# Designing a minibinder for an acidic site on a DUF7878 protein

How can a small protein grip a surface that is largely acidic but broken up by nonpolar patches? Charged side chains are costly to pull away from water, while nonpolar ones need a close fit. The site here lies on a DUF7878 domain-containing protein from Enterobacteriaceae, and the binder has 63 residues. Every structure and every effect on binding below is computed rather than measured.

Target sequence: MERIPGKCEMIIHYKNLSLGALSEGPQLLAEVEGELIISIRGESIFSEKGILLLEFAKEVSSWLSSDNDVFLYESMDFEDSPIIFFQKQPNGLWLIGSAWDRKTYPDIMSDVLKEACKSFINELVDDLKSYGLDCKCYLQSL

Starting binder: MRRRRRRRSERFRVFLQILRALVREARRAGDEEGLRAVSEIFLRLYEEMKEEARAERRRRRRR

This is the structural model for those sequences.
Amino acid sequence: MERIPGKCEMIIHYKNLSLGALSEGPQLLAEVEGELIISIRGESIFSEKGILLLEFAKEVSSWLSSDNDVFLYESMDFEDSPIIFFQKQPNGLWLIGSAWDRKTYPDIMSDVLKEACKSFINELVDDLKSYGLDCKCYLQSL
Amino acid sequence: MRRRRRRRSERFRVFLQILRALVREARRAGDEEGLRAVSEIFLRLYEEMKEEARAERRRRRRR
Repeated sequence: MERIPGKCEMIIHYKNLSLGALSEGPQLLAEVEGELIISIRGESIFSEKGILLLEFAKEVSSWLSSDNDVFLYESMDFEDSPIIFFQKQPNGLWLIGSAWDRKTYPDIMSDVLKEACKSFINELVDDLKSYGLDCKCYLQSL
Repeated sequence: MRRRRRRRSERFRVFLQILRALVREARRAGDEEGLRAVSEIFLRLYEEMKEEARAERRRRRRR
């Protein structure tokens, strides 16, 4: 496969990381927020401010460990559900969507989705570590 | 079409802020037992909110 600099097929990333009045323990799930962005082939398909990034990472890591055919992200900050979902289709490809948008994005390869998730989690862990925060105890082993 | 985002009630969010303050105080004072107790309460609240989100989603699907 030819390498093309600067782009991956799917990217889950964030910006404007905001740390509240931080404390050790599970309360950290409510203190770490930012703008969560999901891009597929360079197109932003989800972009929302005020997402609890560590909460999302915790839920994604749990799903990655479980290997379930359905991921539903539900947040303590919002009544809407699911804020993000991944659903494996009968053909083995994944459908991605959100309660905040009627449009869905089918035909995502499993390894592409899982690698985007792992990359996001690793970036967040590293960022929080640079602030002196160890969040690995809330995440499943990757 | 994008849909309007619905945040949880102000009363709930204030309660979470109070729990966060209690954890900070327990940690500052070295009160390990208090830290565990408040942290357990936070986790129960978190799980109850997650279950309510699932219940709301089920109600929307049935309608």

The binder has an arginine-rich N-terminal loop followed by two helices, and at first it has no reliable modelled position on the target. Each variant is made from the reference, the best design so far, and compared with it. All edits are to the binder.

## The helices and their approach to the target

Problem: What does K50I, in helix 2, do to binding?

Solution: K50I is expected to enhance affinity and becomes the reference. The binder now settles into a credible pose, with Ile50 against the target's Glu74 and Met76. A branched hydrocarbon probably suits methionine and the carbon stem of glutamate better than a flexible, charged lysine does.

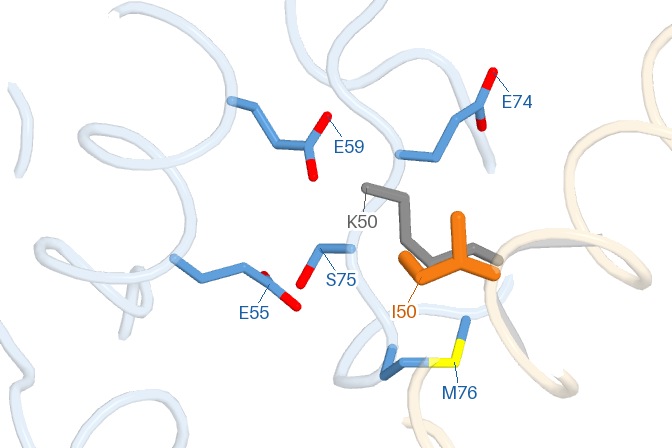
K50I near the target's Glu74, Ser75 and Met76, with the old side chain gray, the new one orange and target residues blue. The close-ups each come from a single predicted structure, whose polar contacts are dashed; the text goes by what most predictions agree on, which may be fewer bonds.

Problem: How does E10K, a charge reversal in helix 1, compare?

Solution: Predicted affinity is essentially unchanged, and the reference stays. Glu10 and Lys10 both only graze the target's Glu79, perhaps too remotely for charge to matter. Elsewhere, binder Arg6 reaches the target's Lys49 backbone and Phe78, and binder Arg7 pairs with the target's Asp80, without net benefit.

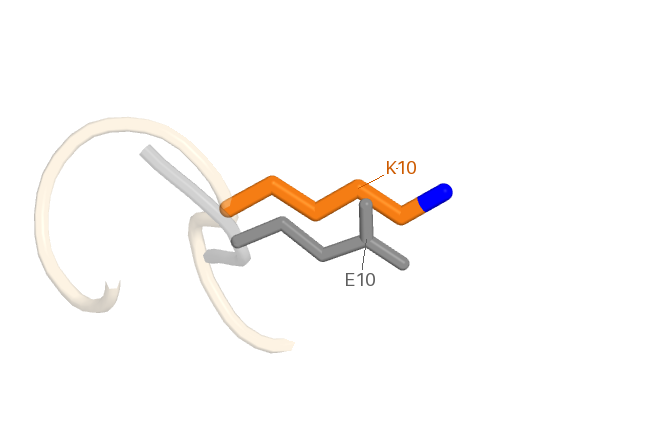
E10K, with no target residue near enough to be drawn.

Problem: What follows from S9W + F42E + Y46R, spanning the loop and helix 2?

Solution: The variant is predicted to bind more weakly and is set aside. No dependable pose remains. In the reference, Ser9 makes a backbone hydrogen bond with the target's Asp77, Phe42 rests on the target's Pro26, Gln27, Leu29 and Ala30, and Tyr46 touches the target's Met76 and hydrogen-bonds to its Glu55. Putting charges in place of rings on this largely nonpolar patch is a plausible cause, though the tryptophan may contribute.

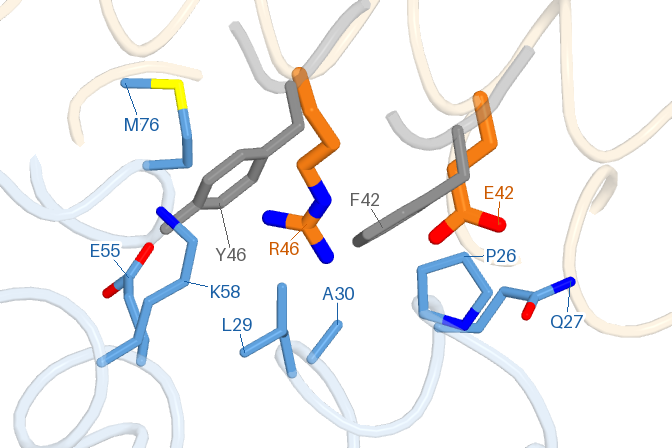
Y46R + F42E laid onto the earlier design's pose, near the target's Pro26, Ala30, Glu55 and Met76.

Problem: How does R7K + L43F + R57P, also in the loop and helix 2, fare?

Solution: It is expected to reduce affinity sharply and is dropped. The model can no longer place the binder with confidence. Arg7 had a backbone hydrogen bond with the target's Glu79, Leu43 lay against its Pro26, and Arg57 formed a salt bridge with its Glu74. Proline cannot make that bridge and tends to break helices, making it a suspect, but the three effects cannot be separated.

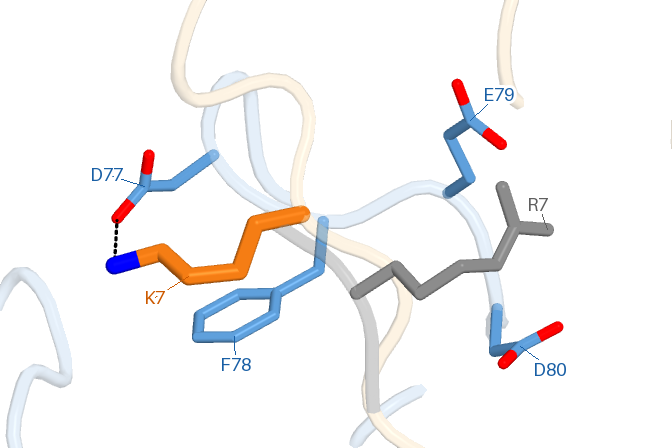
R7K beside the target's Asp77, Phe78, Glu79 and Asp80.

## The face toward the target's Pro26

Problem: What happens with R4H + V23R + S39D, one edit in each binder segment?

Solution: Tighter binding is predicted, so all three edits enter the reference. Val23 lay against the target's Leu22, whereas the longer, positive Arg23 forms a salt bridge with the target's Glu24. Asp39 touches the target's Pro26 as serine did, and position 4 goes from no lasting contact to brushing the target's Asp80. The backbone of binder Leu16 also gains a hydrogen bond to the target's Gln27, and binder Tyr46 reaches the target's Leu29. The salt bridge is an attractive explanation, although no variant tests it alone.

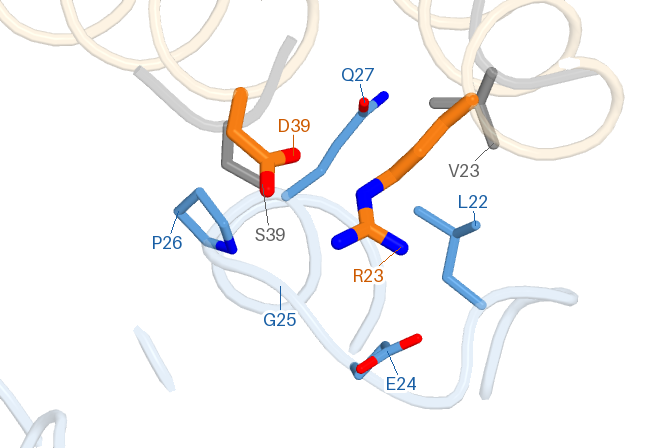
V23R + S39D near the target's Leu22, Glu24, Pro26 and Gln27.

Problem: What is the effect of F12M + R20H + F42K, across both helices?

Solution: This variant is predicted to bind far more weakly, and the reference stands. Its placement becomes uncertain. Phe12 and Phe42 both leaned on the target's Met76, with Phe42 also covering its Pro26, Gln27 and Ala30. Arg20 lay along the target's Leu22 and paired with its Glu31. Lysine is a poor substitute for a nonpolar ring, and histidine is shorter than arginine and mostly neutral, so several losses may add up.

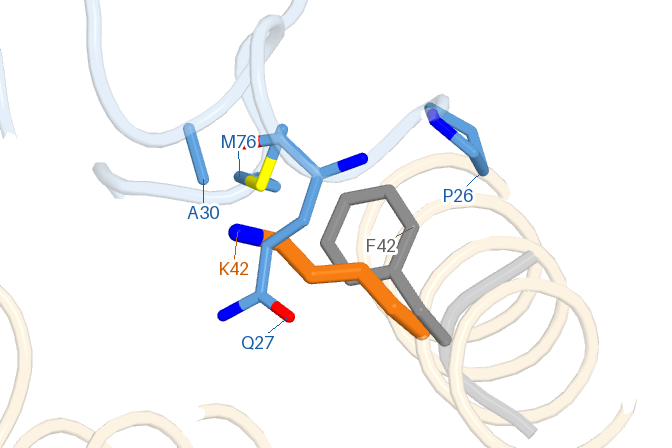
F42K laid onto the earlier design's pose, near the target's Pro26, Gln27, Ala30 and Met76.

## Around the target's acidic loop

Problem: What does the loop edit R7S do?

Solution: Expected affinity stays about the same, so Arg7 is kept. Serine gives up a salt bridge with the target's Asp77 and only skims that residue and its neighbours Phe78 and Glu79. Binder Arg20 meanwhile settles against the target's Glu31. An exposed salt bridge may be worth little, since water competes for both partners.

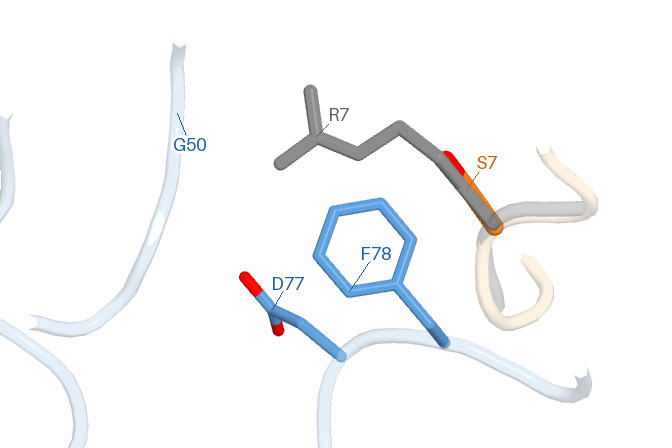
R7S near the target's Gly50, Asp77 and Phe78.

Problem: And R6Y, one position earlier?

Solution: No appreciable change in affinity is predicted, and the edit is not adopted. Tyr6 loses arginine's salt bridges with the target's Glu79 and Asp80, but still lies against Glu79 and keeps the backbone hydrogen bond to it. In this reference, the main chain may matter more here than the charge.

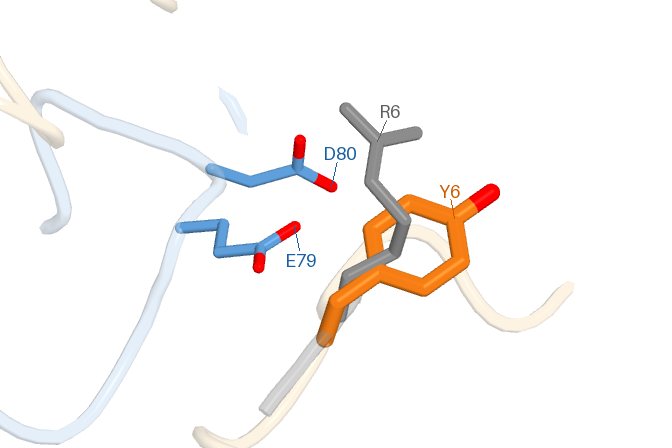
R6Y beside the target's Glu79 and Asp80.

Problem: How does R3S + R8M + F42M, in the loop and helix 2, compare?

Solution: A large drop in affinity is expected, leaving the reference in place. The variant finds no trustworthy pose. Arg3 had no lasting contact, but Arg8 hydrogen-bonded to the target's backbone at Ser75, Met76 and Phe78, which methionine's side chain cannot do. Phe42 also loses the ring that rested on the target's Pro26 and Met76. Either change could be responsible.

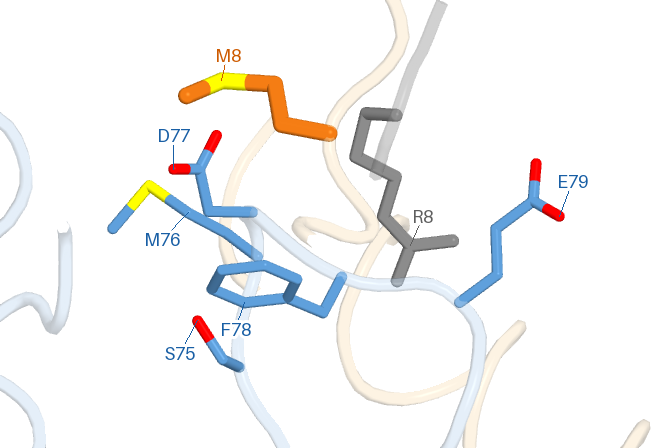
R8M laid onto the earlier design's pose, along the target's Ser75 to Glu79.

Problem: What comes of F12D + R13M + R54L, in the two helices?

Solution: Much weaker binding is predicted, and the edits are discarded. The complex is no longer modelled with confidence. Phe12 had touched the target's Met76, while Arg13 and Arg54 paired with its Asp77 and Glu74, respectively. Removing two positive charges and adding a negative one probably suits this acidic loop badly, as does offering aspartate to methionine.

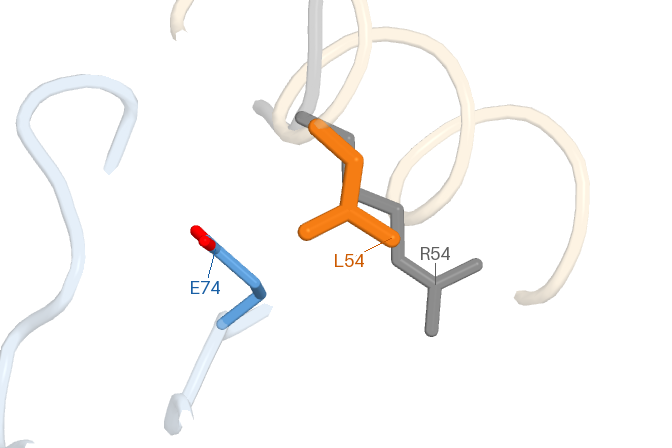
R54L beside the target's Glu74.

## The helix flanks and the N-terminus

Problem: What does R24A + E56A, an alanine in each helix, do?

Solution: The pair is expected to enhance affinity and is carried forward. Arg24 only grazed the target's Ala21, and Ala24 makes no lasting contact. Position 56 brushes the target's Glu79 before and after, while binder Met1 gains contact with the target's Arg102. These contacts explain little, though alanine favors helices and removing Glu56 may ease repulsion.

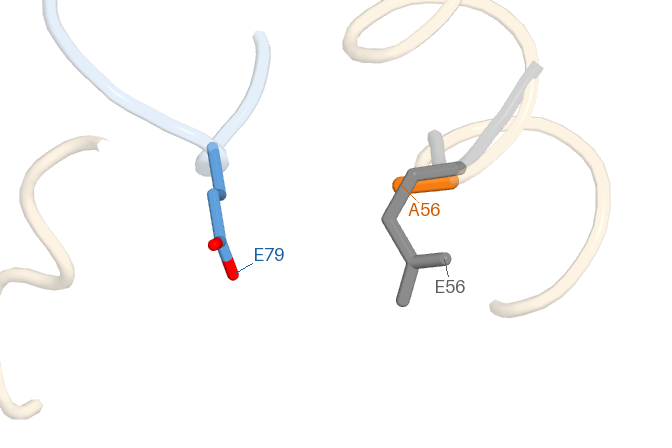
E56A near the target's Glu79.

Problem: How does M1L + L35I + E52L, at the N-terminus and in helix 2, fare?

Solution: It is predicted to bind more tightly and becomes the reference. Like methionine, Leu1 rests on the target's Arg102 and shares a backbone hydrogen bond with it. Positions 35 and 52 make no lasting target contact in either form, so the contacts do not account for the gain.

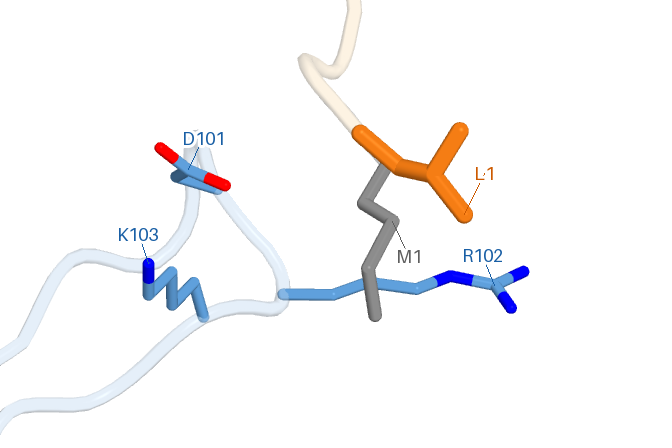
M1L near the target's Asp101, Arg102 and Lys103.

Problem: What is the result of L16S + A53V, one edit per helix?

Solution: Affinity is expected to fall steeply, so neither edit is kept. Ser16 only skims the target's Gln27 and Ala30, without the hydrogen bond that Leu16's backbone made to Gln27. Val53 touches the target's Glu74 as alanine did. The binder's loop also shifts: Leu1 leaves the target's Arg102 and Arg2 leaves its Glu48, although Arg6 finds its Glu48 and Trp100 and Arg8 pairs with its Asp77. Both new residues favor helices less than the old ones, which may disturb the fit.

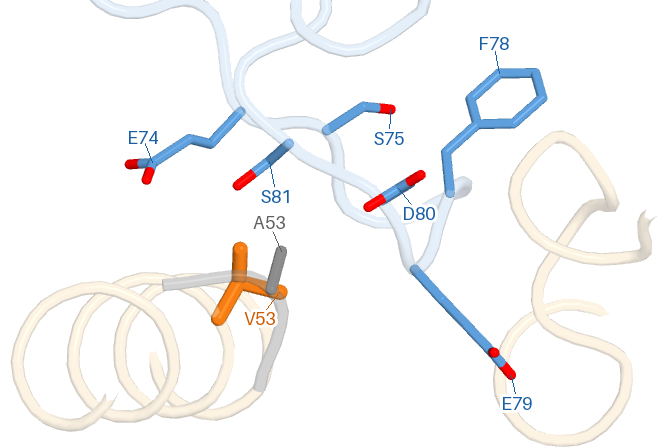
A53V near the target's Glu74, Ser75, Phe78 and Ser81.

Problem: What happens with I50K + A53V, both in helix 2?

Solution: The variant is predicted to bind much more weakly, and the reference holds. Ile50 lay against the target's Glu74 and Ser75. Lys50 keeps those neighbours and adds contact with the target's Met76, a salt bridge to its Glu59 and a hydrogen bond to its Glu74 backbone. Val53 still touches that glutamate. Among other shifts, binder Tyr46 and Leu1 lose their hydrogen bonds to the target's Lys58 and Arg102. New polar contacts need not repay the cost of burying a charge. That reading agrees with K50I alone, though valine may share the blame.

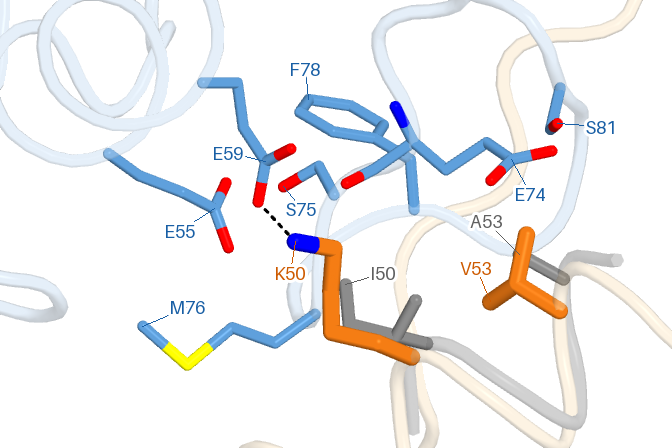
I50K + A53V near the target's Glu55, Glu59, Glu74 and Met76.

## The N-terminal loop and helix 1

Problem: What does R7H + R8K, at adjacent loop positions, do?

Solution: A large reduction in affinity is predicted, and both arginines stay. His7 loses salt bridges with the target's Glu33 and Asp77. Lys8 pairs with that aspartate but loses Arg8's hydrogen bonds to the target's backbone from Met76 to Phe78. Binder residues 1 to 3 also lose their polar links. Since R7S was tolerated earlier, position 8 is the likelier cause: lysine keeps the charge but lacks arginine's broad array of hydrogen-bond donors.

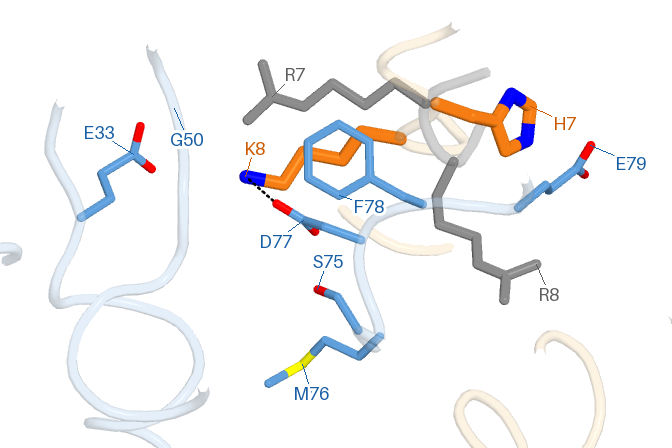
R8K + R7H near the target's Glu33, Met76, Asp77 and Phe78.

Problem: How does R6Y + L16S + R20K, in the loop and helix 1, compare?

Solution: Far weaker binding is expected, so the reference is retained. Tyr6 moves onto the target's Phe78, giving up Arg6's bonds with its Glu79 and Asp80. Ser16 again loses the hydrogen bond to the target's Gln27, while Lys20 preserves arginine's contacts with its Leu22 and Glu31. Binder Leu1 and Arg2 lose their partners, although Arg8 gains a salt bridge with the target's Asp77. Both variants containing L16S fare poorly, which casts suspicion on it without isolating it.

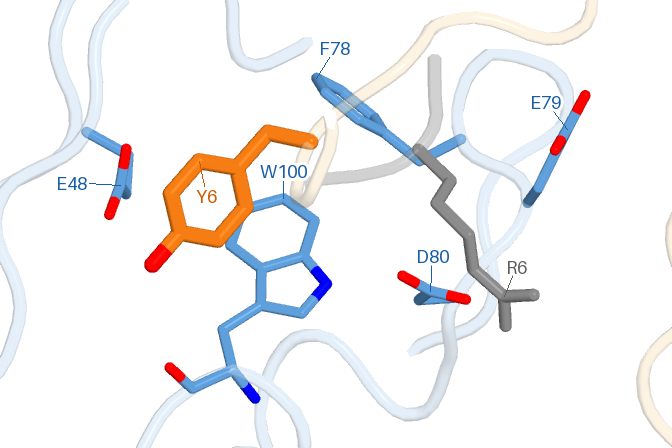
R6Y near the target's Glu48, Phe78, Glu79, Asp80 and Trp100.

Problem: What follows from L1H + R6Y, both in the loop?

Solution: The pair is expected to reduce affinity and is not taken up. His1 merely brushes the target's Arg102, losing the backbone hydrogen bond. Tyr6 touches the target's Glu79 but no longer bonds to it or to Asp80. Binder Arg2, Arg3 and Arg5 lose links to the target's Glu48, Trp100 and Lys49, respectively, suggesting that the loop loosens as a unit. R6Y was neutral in an earlier reference, so histidine, the changed context or both may be responsible.

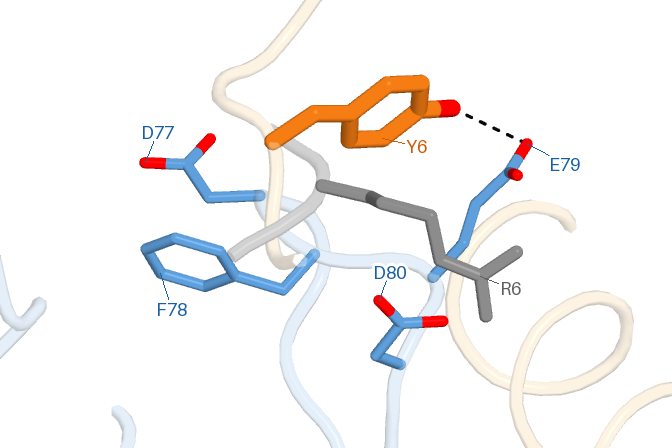
R6Y near the target's Asp77, Phe78, Glu79 and Asp80.

## What this target wants from a binder

The best design carries M1L + R4H + V23R + R24A + L35I + S39D + K50I + E52L + E56A. It has a confidently modelled interface and is predicted to bind far more tightly than the start.

Final binder: LRRHRRRRSERFRVFLQILRALRAEARRAGDEEGIRAVDEIFLRLYEEMIELARAARRRRRRR

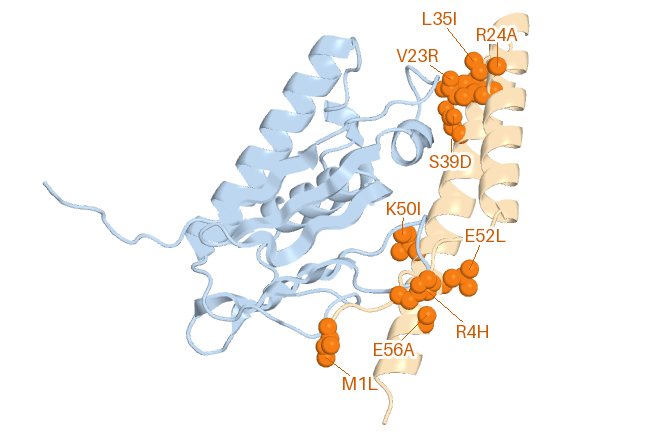
The final complex, with the target pale blue, the binder pale orange and side chains that differ from the start as orange spheres.

The predictions favor a nonpolar core around the target's Pro26 and Met76, supplied by binder Phe12, Phe42, Leu43, Tyr46 and Met49. Beside it, binder position 50 prefers isoleucine to lysine, the only gain traced to a single edit.

Around that core, they favor long positive side chains: binder Arg20 for the target's Glu31, Arg23 and Arg27 for its Glu24, and Arg54 and Arg57 for its Glu74. The binder's loop should keep its backbone hydrogen bonds to the target's Glu79, Trp100 and Arg102, with arginine at position 8 to grip the target's main chain. Binder positions 6, 7 and 10 each tolerate a substitution in earlier references.

Although the evidence comes from combined edits, the predictions argue against replacing the binder's core aromatic rings or Arg8, shrinking Leu16, enlarging Ala53 or putting proline in helix 2. Even on this acidic target, they favor positive charge in particular places, with the core kept nonpolar.